The target is a DUF3168 domain-containing protein from Roseobacteraceae.

Target sequence: MSASSALQKVIIAALLADSGVAQAVGNRVFDRAPKGVRYPYVSLGPSSFFPERRDCMTARVETVQLDVWARNNERRQPCKAICDAVEAALDMADLSLEDPYGLGRFELRLSRVLDDPDGITTHGVMQFEAEVTY

Starting nanobody, numbered sequentially along the chain: QVQLVESGGGMVQPGGSLRLSCAASGFTFKDTQMSWVRRAPGKGPEWVSTIQAGSGSAYYADSVKGRFTISRDNAKNTLYLQMNSLKPEDTALYYCARPGDEDDDPDGDDYWGQGTQVTVSS

Here is the predicted structure of the unmutated complex.
Amino acid sequence: MSASSALQKVIIAALLADSGVAQAVGNRVFDRAPKGVRYPYVSLGPSSFFPERRDCMTARVETVQLDVWARNNERRQPCKAICDAVEAALDMADLSLEDPYGLGRFELRLSRVLDDPDGITTHGVMQFEAEVTY
Amino acid sequence: QVQLVESGGGMVQPGGSLRLSCAASGFTFKDTQMSWVRRAPGKGPEWVSTIQAGSGSAYYADSVKGRFTISRDNAKNTLYLQMNSLKPEDTALYYCARPGDEDDDPDGDDYWGQGTQVTVSS
Repeated sequence: MSASSALQKVIIAALLADSGVAQAVGNRVFDRAPKGVRYPYVSLGPSSFFPERRDCMTARVETVQLDVWARNNERRQPCKAICDAVEAALDMADLSLEDPYGLGRFELRLSRVLDDPDGITTHGVMQFEAEVTY
Repeated sequence: QVQLVESGGGMVQPGGSLRLSCAASGFTFKDTQMSWVRRAPGKGPEWVSTIQAGSGSAYYADSVKGRFTISRDNAKNTLYLQMNSLKPEDTALYYCARPGDEDDDPDGDDYWGQGTQVTVSS
């Protein structure tokens, strides 16, 4: 298992386990969102593109993106509130990676809320940086 | 219409095993992420495990990791939860669940079954 996969696995599990995230999006936390899933939901972004590997002799810095998808609907939390719930869940979680990996620094580096061109869909982009040792 | 019917619950001693089943109908099961969620007496819902569509990845709550195994049989439209090394704190009503479909209906929610009771006691 790669460091990226180990990290993504514990992040998804932590979001699924968190009551605040569950209140916002129910069971709709995906590593790959299916077609036709109801808004709002959280998924791994195209962040499988984002990890930049560096020639680091002691650790590797991983970047993981989460995408929060919401629509303008008074019954649903604003996209920003869902992003706040995701941040809180990961801040509180015990993110223990599978052997041989260890997790050092884990920080939210970017959180932006963007409106899609359709005028009804809102996209939260959250990028976390993780120092993974092995 | 979407139907989820759980079965396989029962009473078992600590350390015992049970296998839960969820019969699904009314949707394309193989294309759908499925979850187990449990409710202990007097508590809100607690996520247990999720399996992605197809032959997808499985995810587990820390409290059950290493003891429970989620699986699916896409040919039989059936979700399973193998529960080993059961503890009294696993006592709960266990539900299978699937995400709600995309639509603009503000009343749409995730779908749940009726639940199957698991009781772990001496």

Every structure and outcome below is a computational prediction, and none has been measured.

## Variant 1: D103E

The starting nanobody is the first baseline. Its Asp103, in CDR3, forms a salt bridge with target Arg38. What happens when the acid is one carbon longer?

Result: Predicted affinity is about the same. Glu103 makes no lasting contact, while the backbone of binder Gly108 gains a hydrogen bond to Arg38. The salt bridge appears dispensable.

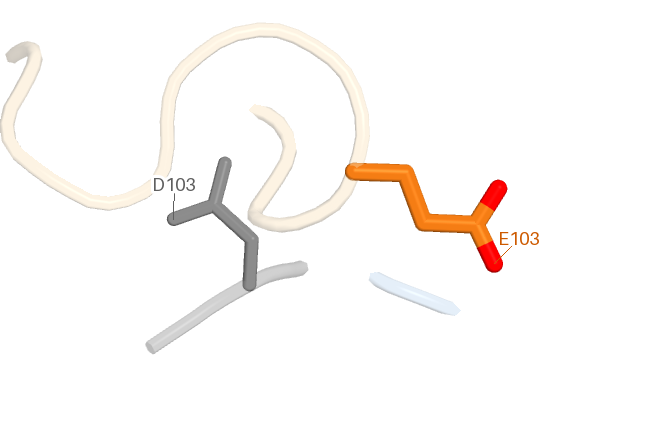
D103E, with the old binder overlaid on the new pose: old side chain gray, new one orange, and no target residue (blue in these close-ups) near enough to draw. Dashes in these pictures mark polar contacts in a single prediction; the text counts only contacts that most of the models share.

## Variant 2: Y59F

In CDR2, binder Tyr59 rests against target Lys9, Ile12, Leu16 and Asp31, and hydrogen-bonds to that aspartate. What does removing its hydroxyl do?

Result: The predicted effect is negative. Phe59 keeps only Lys9 and Ile12, although the backbone of binder Pro106 gains a hydrogen bond to target Arg38. The hydroxyl's bond to Asp31 probably helps seat the ring against the target helix.

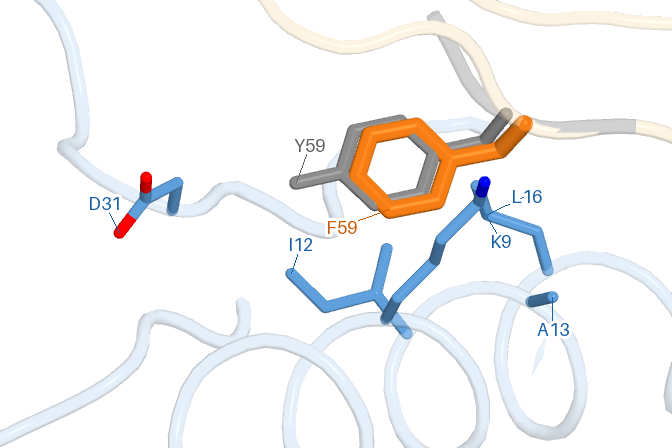
Y59F beside target Lys9, Ile12, Ala13, Leu16 and Asp31.

## Variant 3: D105N

Binder Asp105, in CDR3, hydrogen-bonds through its backbone to target Arg38. Does a neutral amide in place of the acid matter?

Result: The modelled interface holds steady. Asn105 only grazes Arg38, and the neighboring Pro106 backbone takes up a hydrogen bond to it, possibly compensating.

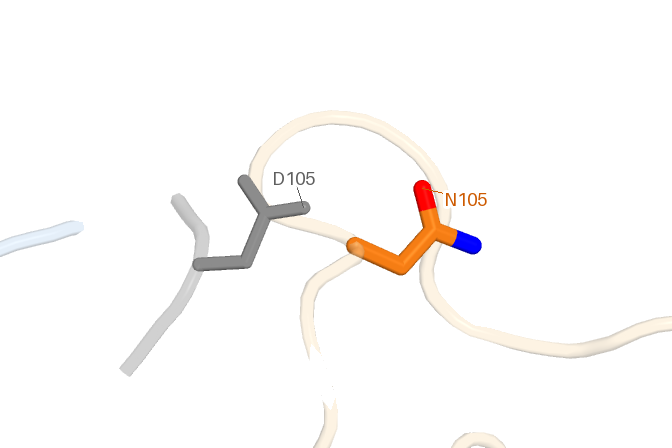
D105N, with the old binder overlaid on the new pose and no target residue close enough to show.

## Variant 4: D105T

How does a small, branched threonine fare in place of the same Asp105, whose backbone bonds to target Arg38?

Result: It performs on a par with the baseline in silico. Thr105 brushes Arg38, and no replacement bond appears. Neither the charge nor the backbone bond at this position seems essential.

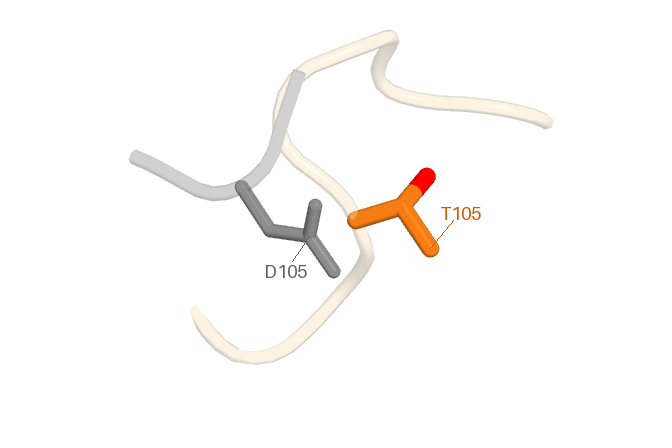
D105T, with the old binder superimposed on the new pose and no target residue in drawing range.

## Variant 5: D31F

The binder has its own Asp31, in CDR1, which scarcely reaches target Pro34. What does an aromatic ring do here?

Result: The predicted effect is neutral. Phe31 finds no stable partner, suggesting that this position is too peripheral for a hydrophobic side chain to help.

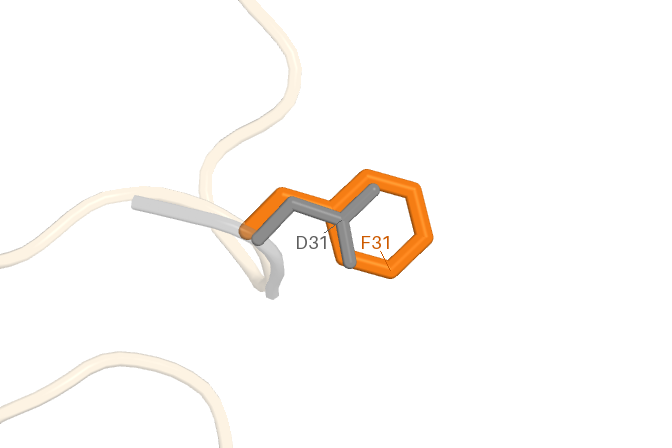
The binder's D31F swap, with no target residue near enough to draw.

## Variant 6: Y59R/G100K

Binder Tyr59 lies against target Lys9, Ile12 and Leu16 and bonds to Asp31, while Gly100 in CDR3 shares a backbone hydrogen bond with target Arg38. What if both become positively charged?

Result: Predicted affinity is far lower, and the nanobody cannot be reliably placed on the target. Repulsion from Lys9 or Arg38 is plausible, but this variant cannot separate the swaps.

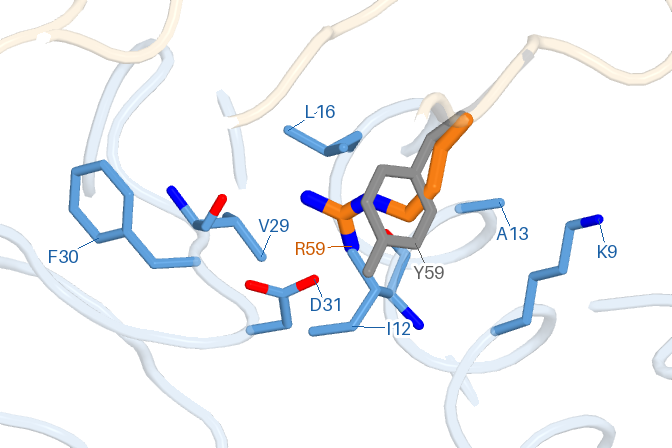
Y59R, overlaid on the earlier design's pose, near target residues including Lys9, Ile12, Leu16 and Asp31.

## Variant 7: A58T/P99T

Binder Ala58, in CDR2, grazes target Lys9, and Pro99, in CDR3, sits against target Arg28 and Phe30. How does threonine at both positions compare?

Result: The modelled interface improves, and this becomes the baseline. Thr58 still only skims Lys9, while Thr99 keeps proline's partners and adds target Asn27. Binder Ser57 also gains a hydrogen bond to target Asp31. A closer fit along this target loop may explain the gain, though neither swap can be credited alone.

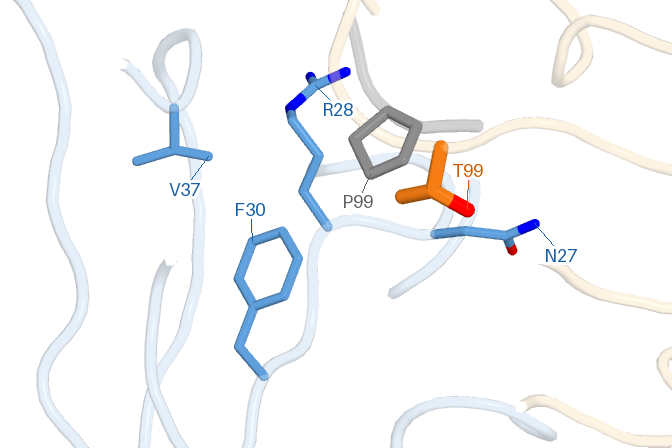
P99T with target Asn27, Arg28, Phe30 and Val37.

## Variant 8: S55D

In the new baseline, Ser55 of CDR2 hydrogen-bonds to target Asp31. What follows from making it an aspartate?

Result: The variant underperforms in silico. Asp55 puts a negative charge beside Asp31, and binder Ser57 loses its bond to that residue. Exchanging a hydrogen-bond donor for a repelling acid is the likely cost.

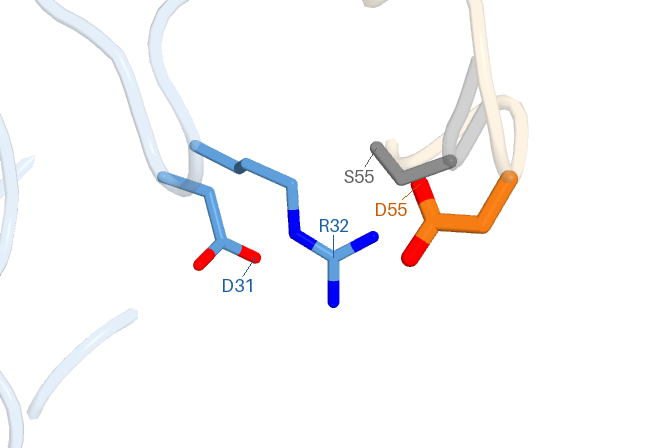
S55D next to target Asp31 and Arg32.

## Variant 9: Y59L/D103S

Binder Tyr59 now contacts target Lys9, Ile12, Ala13 and Leu16 and bonds to Asp31, while binder Asp103 just brushes target Arg38. What do leucine and serine do in their places?

Result: The modelled interface deteriorates sharply. Leu59 reaches only Lys9 and Ile12, and Ser103 has no steady partner. Binder Thr50 leaves Leu16, and binder Ser57 and Asp110 lose their hydrogen bonds to target Asp31 and Asn27, respectively. The earlier single swaps make position 59 the likelier cause, although it is not isolated here.

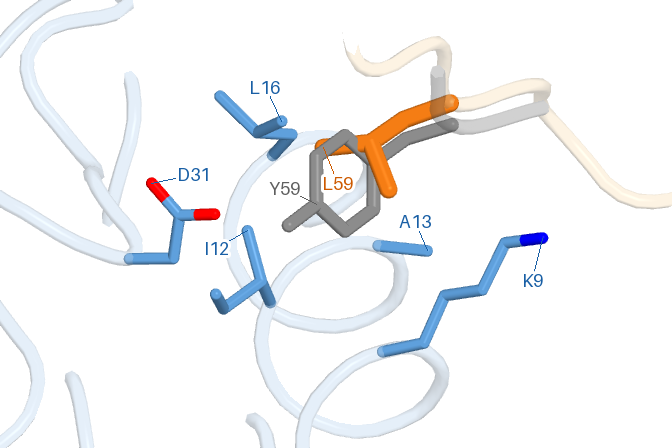
Y59L among target Lys9, Ile12, Ala13, Leu16 and Asp31.

## Variant 10: Q33W

Gln33, in the binder's CDR1, hydrogen-bonds to the backbone of target Asn27 and leans on Phe30. How does the site respond to tryptophan?

Result: The predicted effect is strongly negative. Trp33 touches Phe30 but lacks the backbone bond, and the pose shifts. Binder Thr50 and Ser57 lose their respective contacts with target Leu16 and Asp31, while binder Gln52 trades packing against Asp31 for a hydrogen bond. The bulky ring probably cannot fit without displacing CDR2.

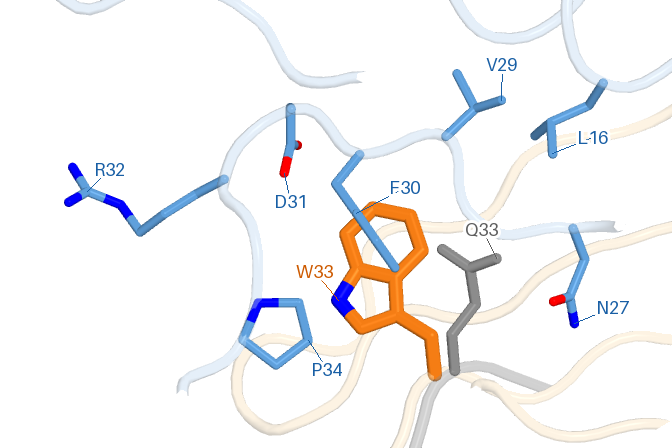
Q33W with target residues including Leu16, Asn27, Phe30 and Asp31.

## Variant 11: Q52M

Binder Gln52, in CDR2, hydrogen-bonds to the backbone of target Val29 and lies against Phe30 and Asp31. What about methionine, similar in size but nonpolar?

Result: Predicted affinity is higher, and Q52M joins the baseline. Met52 rests on Phe30 without the hydrogen bond. No new contact explains the gain, but a flexible, hydrophobic side chain may suit the aromatic ring better and cost less to remove from water.

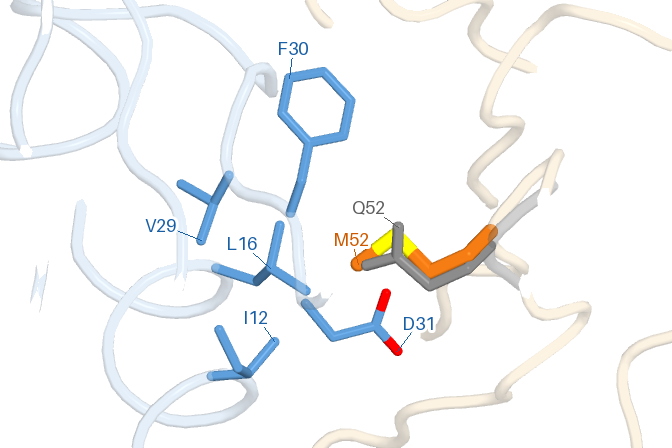
Q52M beside target Ile12, Leu16, Val29, Phe30 and Asp31.

## Variant 12: Y59R

Binder Tyr59 still covers target Lys9, Ile12 and Leu16 and bonds to Asp31. What does arginine do here as a single swap?

Result: It underperforms badly in silico, with no dependable binding pose. Y59R is therefore disruptive even without G100K. There are no contacts to inspect, but a positive charge probably fits poorly on a hydrophobic patch beside a lysine.

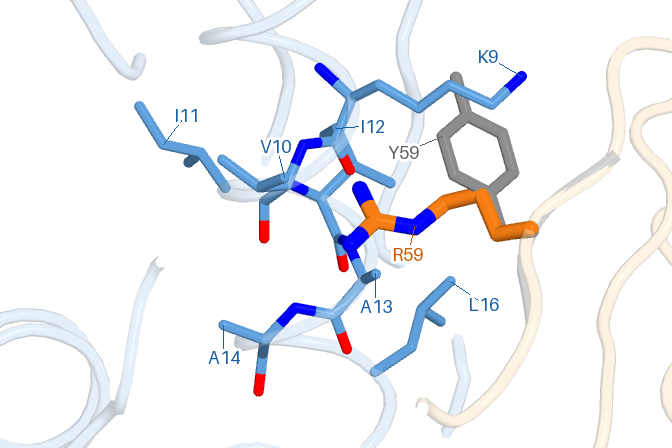
Y59R, laid onto the earlier design's pose, with target residues including Lys9, Ile12, Ala13 and Leu16.

## Variant 13: T99D/D101Y

In CDR3, binder Thr99 touches target Asn27, Arg28 and Phe30, while Asp101 lies against target Arg38 in a salt bridge. What happens with an acid at 99 and a tyrosine at 101?

Result: Predicted affinity is lower. Asp99 hydrogen-bonds to Asn27 but gives up Arg28 and Phe30. Tyr101 meets target Pro34, Gly36 and Val37 and bonds to the Lys35 backbone, and binder Gly100 gains a backbone bond with Arg38. Lost packing at 99 may outweigh these additions, but the pair alone cannot show that.

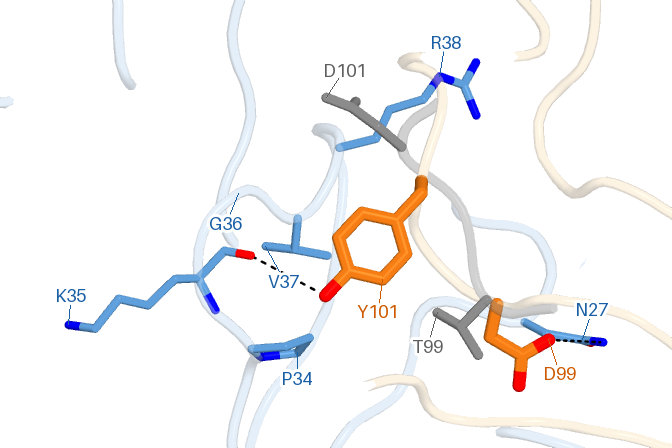
T99D/D101Y, with the old binder overlaid on the new pose, near target Asn27 and Pro34 through Arg38.

## Variant 14: K30E

Binder Lys30, in CDR1, has no consistent contact with the target. Does reversing its charge make a difference?

Result: Predicted affinity is essentially unchanged, and the baseline stays. Glu30 is equally unengaged, so the target probably senses little of either charge.

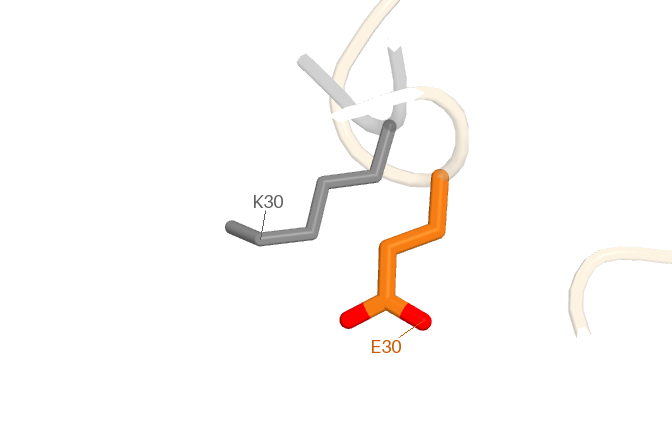
K30E, with no target residue close enough to appear.

## Variant 15: D101Y

Binder Asp101 rests against target Arg38 and pairs with its charge. How does tyrosine fare here with Thr99 left in place?

Result: The variant outperforms the baseline in silico and replaces it. Tyr101 settles against target Pro34 and Val37, and binder Glu102 gains a backbone-to-backbone hydrogen bond with target Gly36. Covering these nonpolar residues seems worth more than the salt bridge. This also points to T99D as the liability in variant 13.

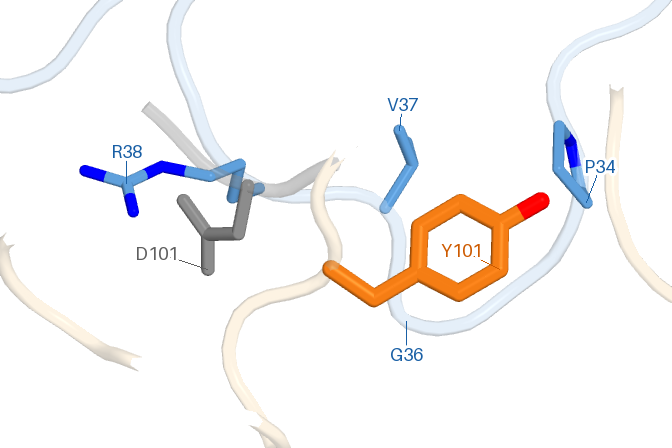
D101Y, with the old binder overlaid on the new pose, beside target Pro34, Gly36, Val37 and Arg38.

## Variant 16: M52Q/D107W

Binder Met52 now contacts target Phe30 and Asp31, and Asp107 in CDR3 lightly touches target Arg38. What comes of restoring glutamine at 52 while placing tryptophan at 107?

Result: The modelled interface deteriorates. Gln52 keeps methionine's partners and regains its bond to the target Val29 backbone, while the Trp107 backbone bonds to target Arg76. The decline fits the preference for methionine in variant 11, though D107W may contribute.

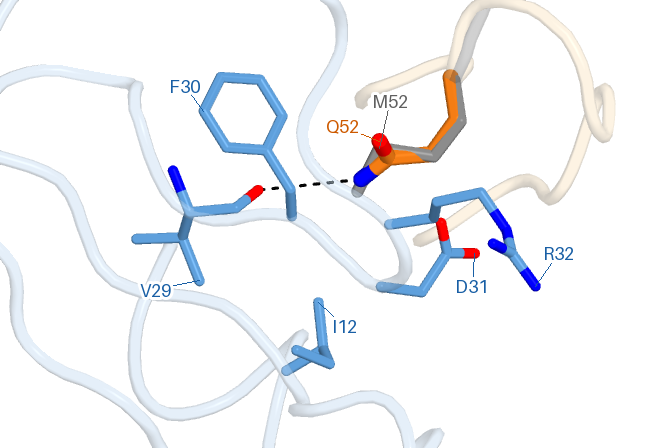
M52Q with target Ile12, Val29, Phe30, Asp31 and Arg32.

## Variant 17: Y59Q

Binder Tyr59 spans target Lys9, Ile12, Leu16 and Asp31, hydrogen-bonding to the last. How does glutamine, another hydrogen-bond donor, compare?

Result: Predicted affinity is much lower. Gln59 touches only target Ile12 and Ala13, and neither it nor binder Ser57 bonds to Asp31. Taken together, the swaps here suggest that the site needs both tyrosine's ring and its hydroxyl.

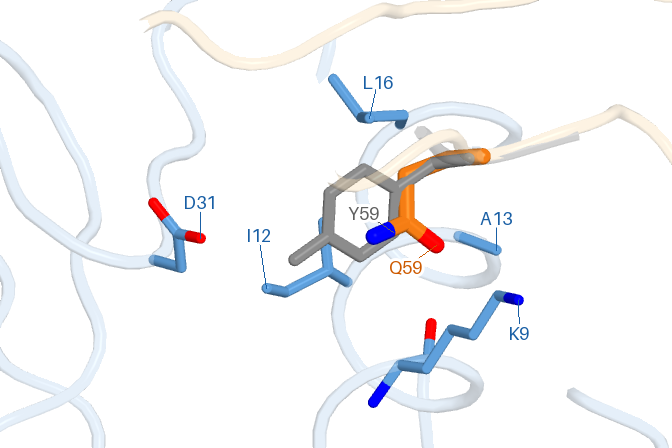
Y59Q against target Lys9, Ile12, Ala13, Leu16 and Asp31.

## The final design and what the target wants

The best design is variant 15, which carries Q52M/A58T/P99T/D101Y. Its predicted affinity is far higher than that of the start, and its interface is modelled with confidence.

Final sequence: QVQLVESGGGMVQPGGSLRLSCAASGFTFKDTQMSWVRRAPGKGPEWVSTIMAGSGSTYYADSVKGRFTISRDNAKNTLYLQMNSLKPEDTALYYCARTGYEDDDPDGDDYWGQGTQVTVSS

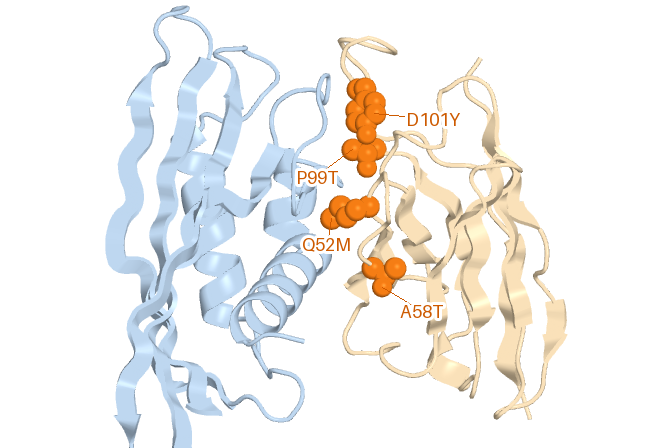
The final complex, with the target pale blue, the binder pale orange and side chains that differ from the start as orange spheres.

The predictions most clearly favor tyrosine at binder position 59, with its ring on the target helix at Lys9, Ile12 and Leu16 and its hydroxyl bonded to Asp31. Binder Trp47, in the framework, and Thr50 cover more of that helix, though neither is varied here.

Along the target loop from Asn27 to Asp31, they favor a binder with glutamine at 33 to bond to the backbone, nonpolar methionine at 52 against Phe30, and small hydrogen-bond donors at 55 and 57. Threonine at 99, introduced together with Thr58, fits the same loop, and binder Asp110 holds the Asn27 backbone. Farther along, target Pro34 and Val37 suit an aromatic side chain at 101, supported by CDR3 backbone bonds to target Gly36 and Arg38.

The models argue against replacing Tyr59, putting a bulky ring at 33, or adding an acid at 55 and probably at 99. The single swaps at binder positions 30, 31, 103 and 105 make little predicted difference. Overall, the predictions favor close packing and well-placed hydrogen bonds over salt bridges to target Arg38.